# Fitting a nanobody to the helices of a DUF2285 protein

A site that mixes oily and charged side chains poses a chemical problem: a binder must cover the nonpolar surface without stripping water from charges it cannot pair. The helical face of this DUF2285 domain-containing protein from Acetobacteraceae is such a site. All structures and binding effects described here were computed, not measured.

Target sequence: MRPAPRTAHAPRFGSIAAAEPFRSAEEAWLWTMAALIARRDGARVTAGKGEKVRPCEPDDVIKCLDRLYRQRRIDLIHARVMRVWGERGAAPDPRHASERADHAQWREAMNRLEWPLRVKGIVA

Starting nanobody: QLQLVESGGGLVQAGGSMRLSCAASRNIGSGEMGWHRQAPGKQRELVAKIGDESTDYADSVKGRFTISRDNTKNTVYLQMNSLKVEDTAVYYCAAKHLFIGEYYWGQGTQVTVSS

This is the structural model for those sequences.
Amino acid sequence: MRPAPRTAHAPRFGSIAAAEPFRSAEEAWLWTMAALIARRDGARVTAGKGEKVRPCEPDDVIKCLDRLYRQRRIDLIHARVMRVWGERGAAPDPRHASERADHAQWREAMNRLEWPLRVKGIVA
Amino acid sequence: QLQLVESGGGLVQAGGSMRLSCAASRNIGSGEMGWHRQAPGKQRELVAKIGDESTDYADSVKGRFTISRDNTKNTVYLQMNSLKVEDTAVYYCAAKHLFIGEYYWGQGTQVTVSS
Repeated sequence: MRPAPRTAHAPRFGSIAAAEPFRSAEEAWLWTMAALIARRDGARVTAGKGEKVRPCEPDDVIKCLDRLYRQRRIDLIHARVMRVWGERGAAPDPRHASERADHAQWREAMNRLEWPLRVKGIVA
Repeated sequence: QLQLVESGGGLVQAGGSMRLSCAASRNIGSGEMGWHRQAPGKQRELVAKIGDESTDYADSVKGRFTISRDNTKNTVYLQMNSLKVEDTAVYYCAAKHLFIGEYYWGQGTQVTVSS
């Protein structure tokens, strides 16, 4: 999103206030799922929140995942684990035996997602 | 936000042909697209779906309907031949992304097959 509203004679800077990259692929993914859930539910969840300005849209993270899948860097098991835990809004907890296998898949998926997101400036 | 827009519906005589199109507002990405239909008083049913490696059809339309996909236009098509009165329904485009667990649905387009 390039332009800010122009209500005065002086033009605004071409960039909006500095966007804050995510600290990790995990943070980016959980944010992406939350944003997509809010969009599905009519975006009411984000109204009035003082949320950080991010350097991407949720769809930009999805495009990175689509590319990784086409490249066979992530598979259907990774996708299922990301979907299930993304809907829950939290990573699997390796301290619980029932979540440990999912956590391993989750970590592998996050590790493979990290670099593509860094290249795009989405993750610091 | 993913939006699906159907087109191509209308009135056709039995034995005729019709082609439905469904354009996605952005790249669907990894996943599948397809067509479902709902006749008056009946439950919505799968007609055809297309994924990266496969197609699938309801038994009632095999041999008569063909689903195809143009990834460069984010569009899926349903070619319907040898139409029967029983094919009369509202046809809905659907998409399911690999990483997102719910279907996205279009608003539907009416197909009416007259005898």

Numbering runs sequentially along each chain, without an antibody scheme. Each mutant was built on, and compared with, the best design so far, called the incumbent.

## CDR3 and CDR1 against the helices

Consider H97W, which was predicted to worsen binding. The binder's His97, in CDR3, had hydrogen-bonded to the target's Asp66. Tryptophan can also donate a hydrogen bond, but its larger ring probably could not fit the same geometry. The mutant could not be placed reliably, so this remained an inference.

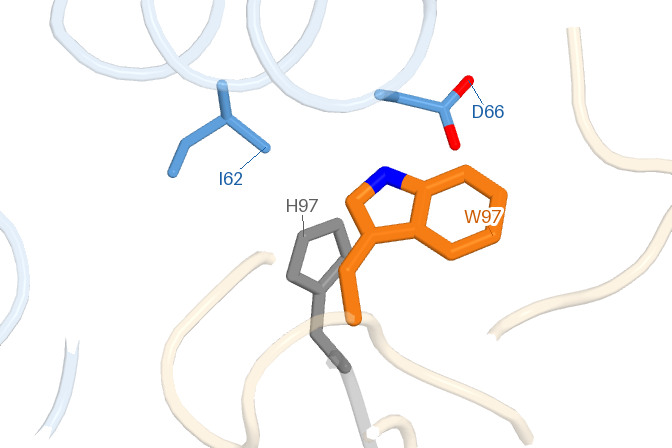
H97W is shown near Ile62 and Asp66, with the old side chain gray, the new one orange and target residues blue. The close-ups each come from a single predicted structure, whose polar contacts are dashed; the text follows the consensus of the predictions, so the two can differ.

The G29R+F99Y mutant looked like a worse binder than the incumbent in the predictions. Gly29 in CDR1 had only grazed the target's Asp66, whereas Phe99 in CDR3 had nestled against target residues Leu65, Ile74, Ala79 and Met82. Burying a hydroxyl in that oily pocket could be costly, but no dependable pose emerged and neither mutation was tested alone.

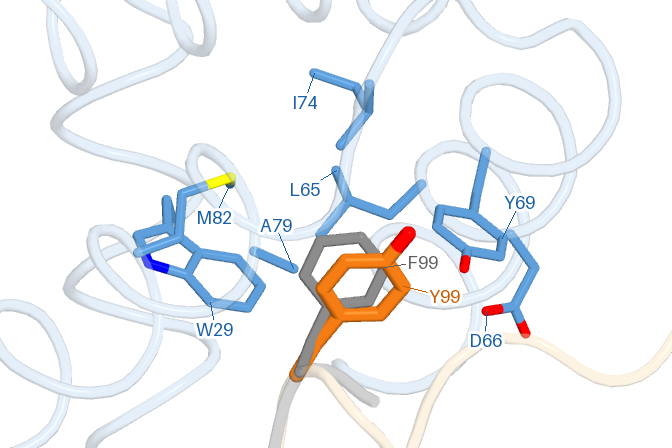
F99Y is shown among target residues Trp29, Leu65, Asp66, Tyr69, Ile74, Ala79 and Met82.

The modeled complex suggested that R26Y+E102R left binding about the same. In CDR1, Arg26 had lacked a steady partner, while Tyr26 hydrogen-bonded to the target's Asp66 and lay against Tyr69 and Arg70. In CDR3, Glu102 had rested on the target's Arg40; Arg102 formed a salt bridge with Asp59 but approached the like-charged Arg39. The binder's Leu98 also lost the target's Ala79. Gains and costs may have canceled.

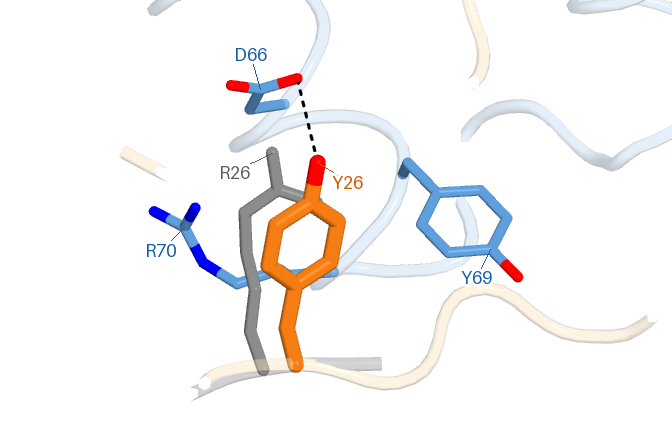
R26Y is shown with target residues Asp66, Tyr69 and Arg70, the old binder overlaid on the new pose.

## Along CDR1

Consider S30Y, which was predicted to leave binding largely alone. The binder's Ser30 had touched the target's Tyr69 and made a backbone hydrogen bond to Asp66. Tyrosine kept no steady contact, suggesting that those interactions were dispensable at this stage.

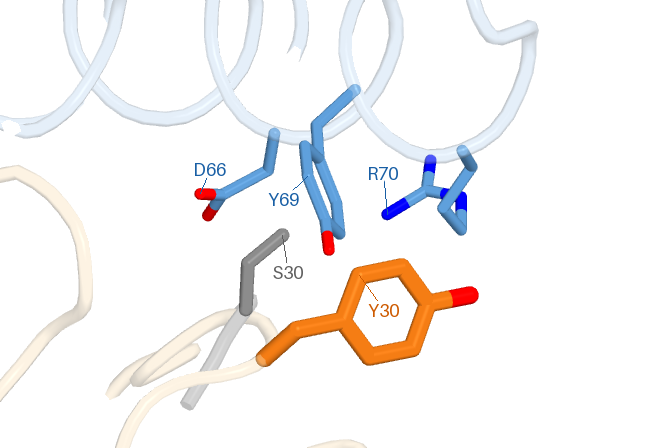
S30Y is shown near target residues Asp66, Tyr69 and Arg70.

The G29Y mutant looked neither better nor worse than the incumbent in predicted binding. A glancing contact with the target's Asp66 gave way to one with Arg70, so the added ring apparently found little surface to cover.

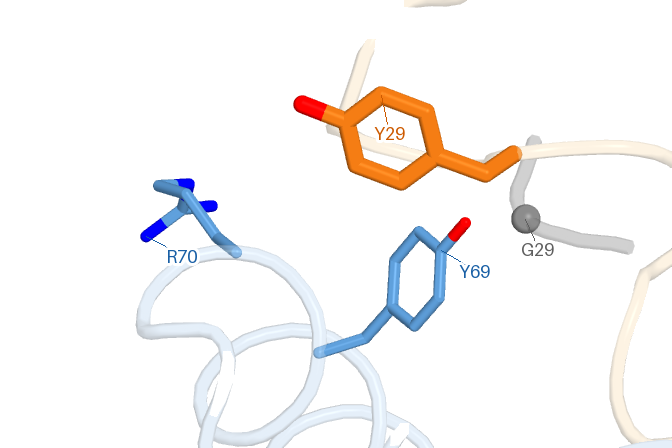
G29Y is shown near target residues Tyr69 and Arg70, the old binder overlaid on the new pose.

Modeling suggested that G29Y+S30V did not appreciably change binding. Neither new residue engaged the target steadily, and giving up their predecessors' contacts with its Asp66 and Tyr69 again seemed to cost little.

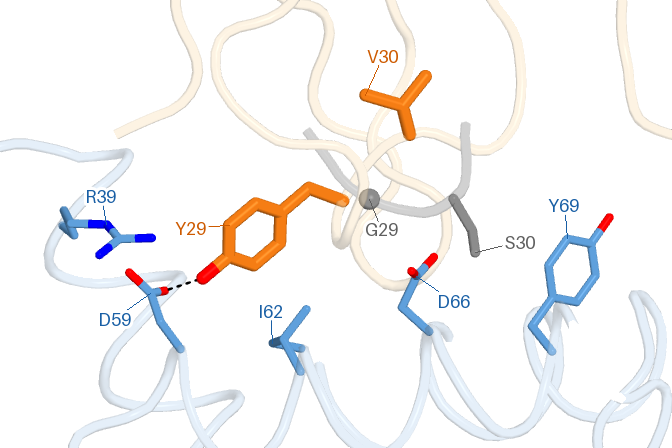
G29Y+S30V is shown with target residues Arg39, Asp59, Ile62, Asp66 and Tyr69.

Consider R26K, which left predicted binding about level. Lysine kept the unpaired arginine's positive charge but only brushed the target's Asp59. The starting design remained the incumbent.

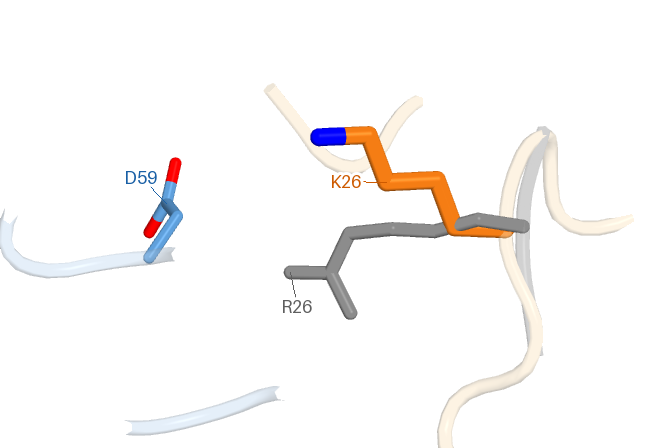
R26K is shown near the target's Asp59, the old binder overlaid on the new pose.

## The nonpolar surface facing CDR3 and CDR2

The I100T mutant looked like a better binder in the predictions and became the incumbent. Ile100 in CDR3 had leaned on the target's Leu36; threonine kept that contact and also reached Trp29, Met33 and Ile62. The binder's Glu102 settled against Leu36 too. Threonine is branched like isoleucine but smaller, so it may have let the loop sit closer despite being more polar.

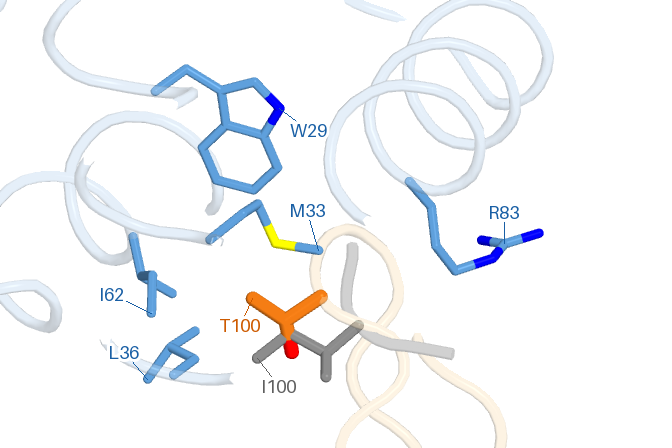
I100T is shown among target residues Trp29, Met33, Leu36, Ile62 and Arg83.

The modeled complex suggested that G51I+K96T tightened binding greatly, and both mutations were carried forward. In CDR2, Gly51 had made no lasting contact, whereas isoleucine met the target's Leu76, a natural hydrophobic pairing. Position 96 in CDR3 lacked a steady partner before and after. The binder's Ser30 now hydrogen-bonded to the target's Asp66 through backbone and side chain, while its Leu98 lost the target's Ala79. The new packing plausibly helped, but the mutations' contributions could not be separated.

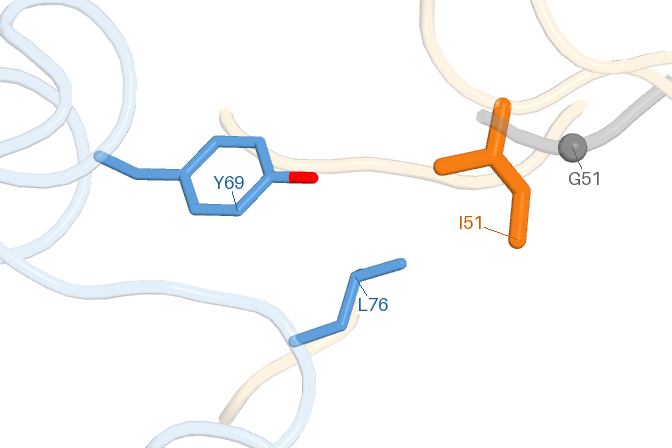
G51I is shown beside target residues Tyr69 and Leu76.

## CDR1 positions 30 and 31

Consider S30I, which was predicted to weaken binding. Isoleucine lost serine's hydrogen bonds to the target's Asp66 and its contact with Tyr69, although the binder's Leu98 regained the target's Ala79. Replacing Ser30 had been tolerated earlier; it probably mattered more now that its hydroxyl was engaged.

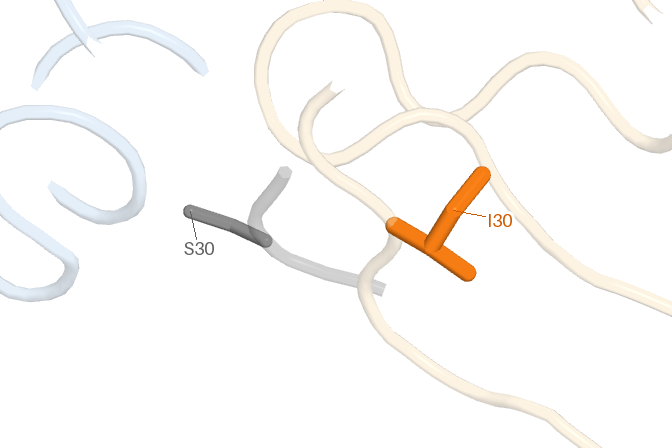
S30I is shown with the old binder overlaid on the new pose and no target residue close enough to draw.

The G31Y mutant looked like a far better binder in the predictions and became the incumbent. Neither glycine nor tyrosine touched the target steadily, so direct contacts did not explain the gain. Elsewhere, the binder's Arg26 formed salt bridges with the target's Asp59 and Asp66. Binder Ser30 gave up its backbone bond to Asp66 and its contact with Tyr69, and binder Leu98 lost its backbone bond to the target's Arg83. Replacing a flexible glycine may have reshaped or steadied CDR1.

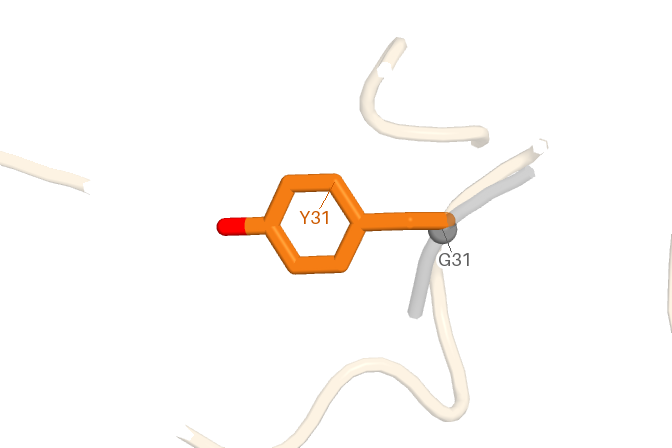
G31Y is shown with no target residue close enough to draw.

## The pocket and its charged surroundings

Modeling suggested that L98F+F99D loosened binding greatly. The binder's Leu98 had lain against the target's Tyr69 and Leu76, while Phe99 occupied the pocket lined by target residues Trp29, Leu65, Tyr69, Ile74, Ala79 and Met82. Aspartate would bring an unpaired charge into these nonpolar surroundings. That was a likely cause, but the mutant's placement was uncertain and L98F could have contributed.

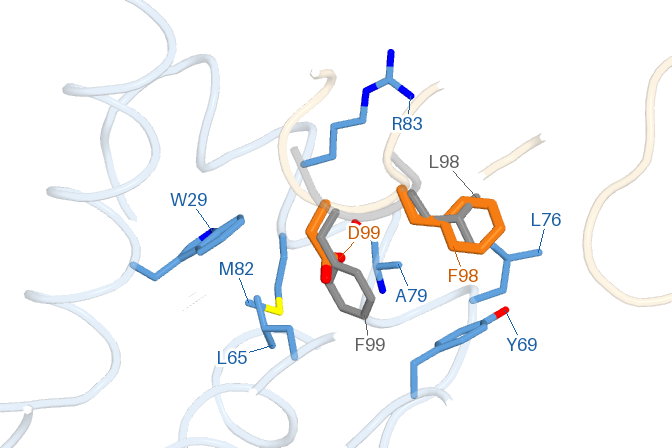
L98F+F99D is overlaid on the earlier pose, with target residues Trp29, Leu65, Tyr69, Leu76, Ala79, Met82 and Arg83.

Consider S30K, which was predicted to worsen binding sharply. Lysine replaced serine's hydrogen bond to the target's Asp66 with a salt bridge. However, the binder's Arg26 lost its bridges to Asp59 and Asp66, and its His97 lost contact with the target's Ile62. The lysine may have displaced a better arrangement around the same carboxylate.

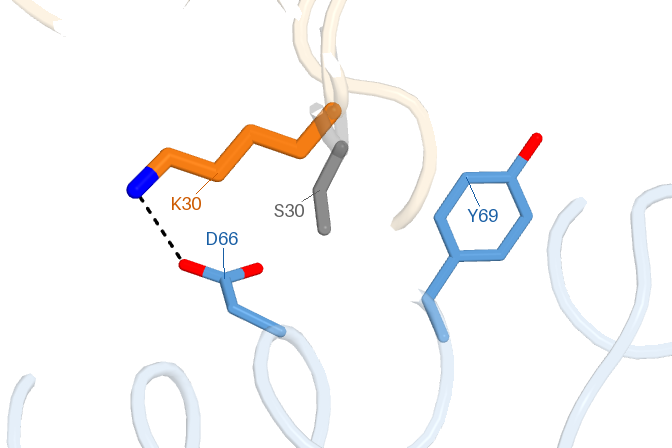
S30K is shown near target residues Asp66 and Tyr69.

The F99G mutant looked far worse than the incumbent in predicted binding, and it yielded no trustworthy pose. Glycine removed the ring from the target's pocket and probably made CDR3 more flexible. As a lone mutation, it gave the clearest evidence for the importance of the binder's Phe99.

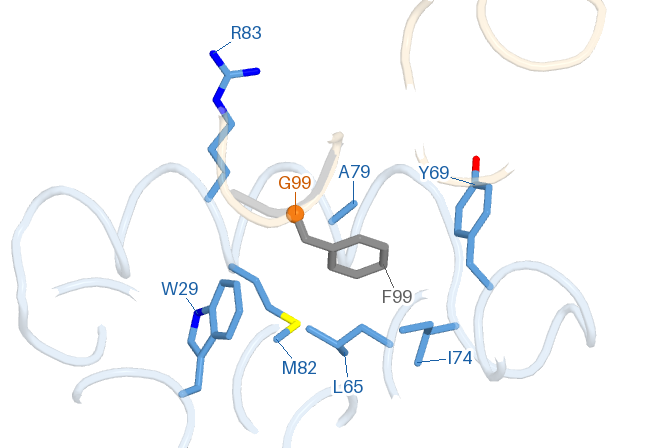
F99G is overlaid on the earlier pose, with target residues Trp29, Leu65, Tyr69, Ile74, Ala79, Met82 and Arg83.

The modeled complex suggested that T96E+G101Q loosened binding. Both CDR3 positions had only skimmed the target's Arg83; now Glu96 formed a salt bridge with it and Gln101 rested against it. Meanwhile, the binder's Glu102 switched its bridge from the target's Arg40 to Arg39, and the binder's Arg26 lost Asp59 and Asp66. The new pairings apparently did not repay those losses.

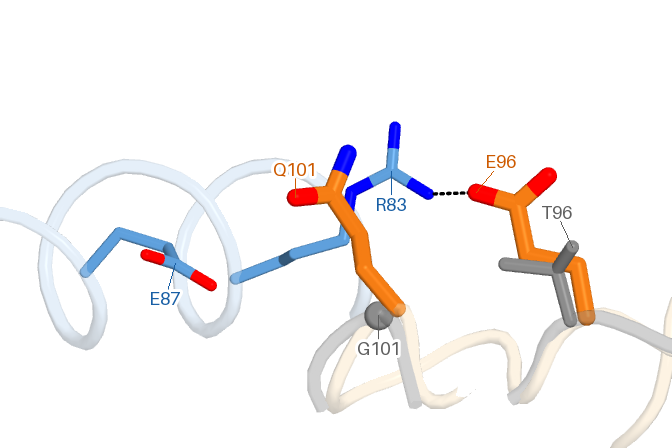
T96E+G101Q is shown near target residues Arg83 and Glu87.

Consider S30L, which was predicted to worsen binding. Leucine lay against the target's Asp66 and Tyr69 but could not supply serine's side-chain hydrogen bond. Again the binder's Arg26 lost its salt bridges and its His97 left the target's Ile62, suggesting that bulk here disturbed the neighbors.

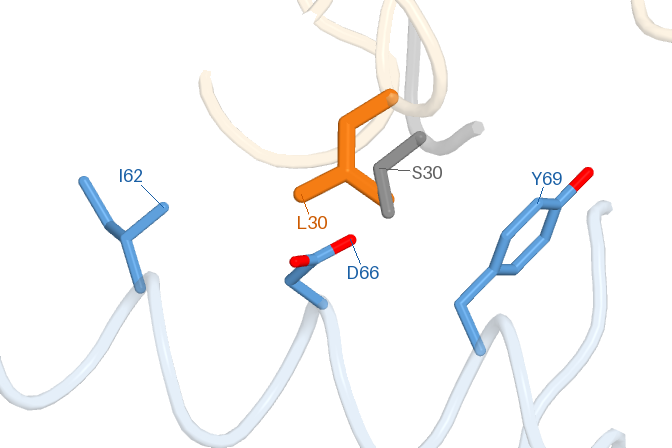
S30L is shown near target residues Ile62, Asp66 and Tyr69.

## The whole interface

The best design carried G31Y+G51I+K96T+I100T. It was predicted to bind far better than the start, with a confidently modeled interface.

Final nanobody: QLQLVESGGGLVQAGGSMRLSCAASRNIGSYEMGWHRQAPGKQRELVAKIIDESTDYADSVKGRFTISRDNTKNTVYLQMNSLKVEDTAVYYCAATHLFTGEYYWGQGTQVTVSS

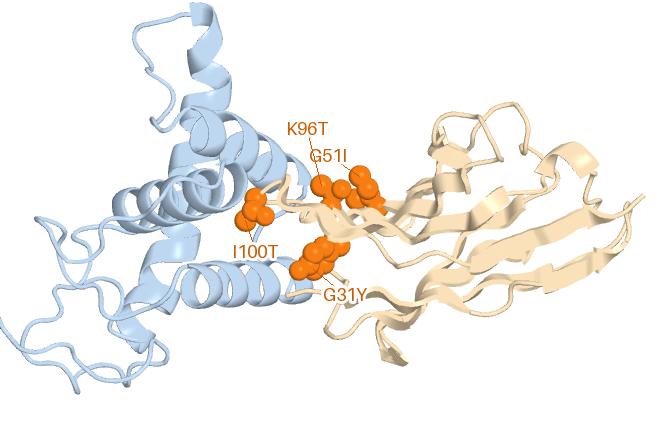
The final complex is shown with the target pale blue, the binder pale orange and side chains differing from the start as orange spheres.

The predictions favor a binder that puts a nonpolar ring, Phe99, into the target's pocket, with aliphatic Leu98 and Ile51 against the target's Leu76 and compact Thr100 against its Trp29, Met33, Leu36 and Ile62. Around this core, they favor well-placed polar partners: binder His97 and a small Ser30 for target Asp66, Arg26 for target Asp59 and Asp66, Asp52 for target Tyr69, and Glu102 for target Arg40. They also favor the binder's Tyr31, apparently for an indirect effect.

They disfavor removing the ring at binder position 99, probably also making it polar, and placing tryptophan at 97. Once the network around the target's Asp66 has formed, they argue against larger residues at binder position 30, and against new salt bridges gained at the expense of existing ones.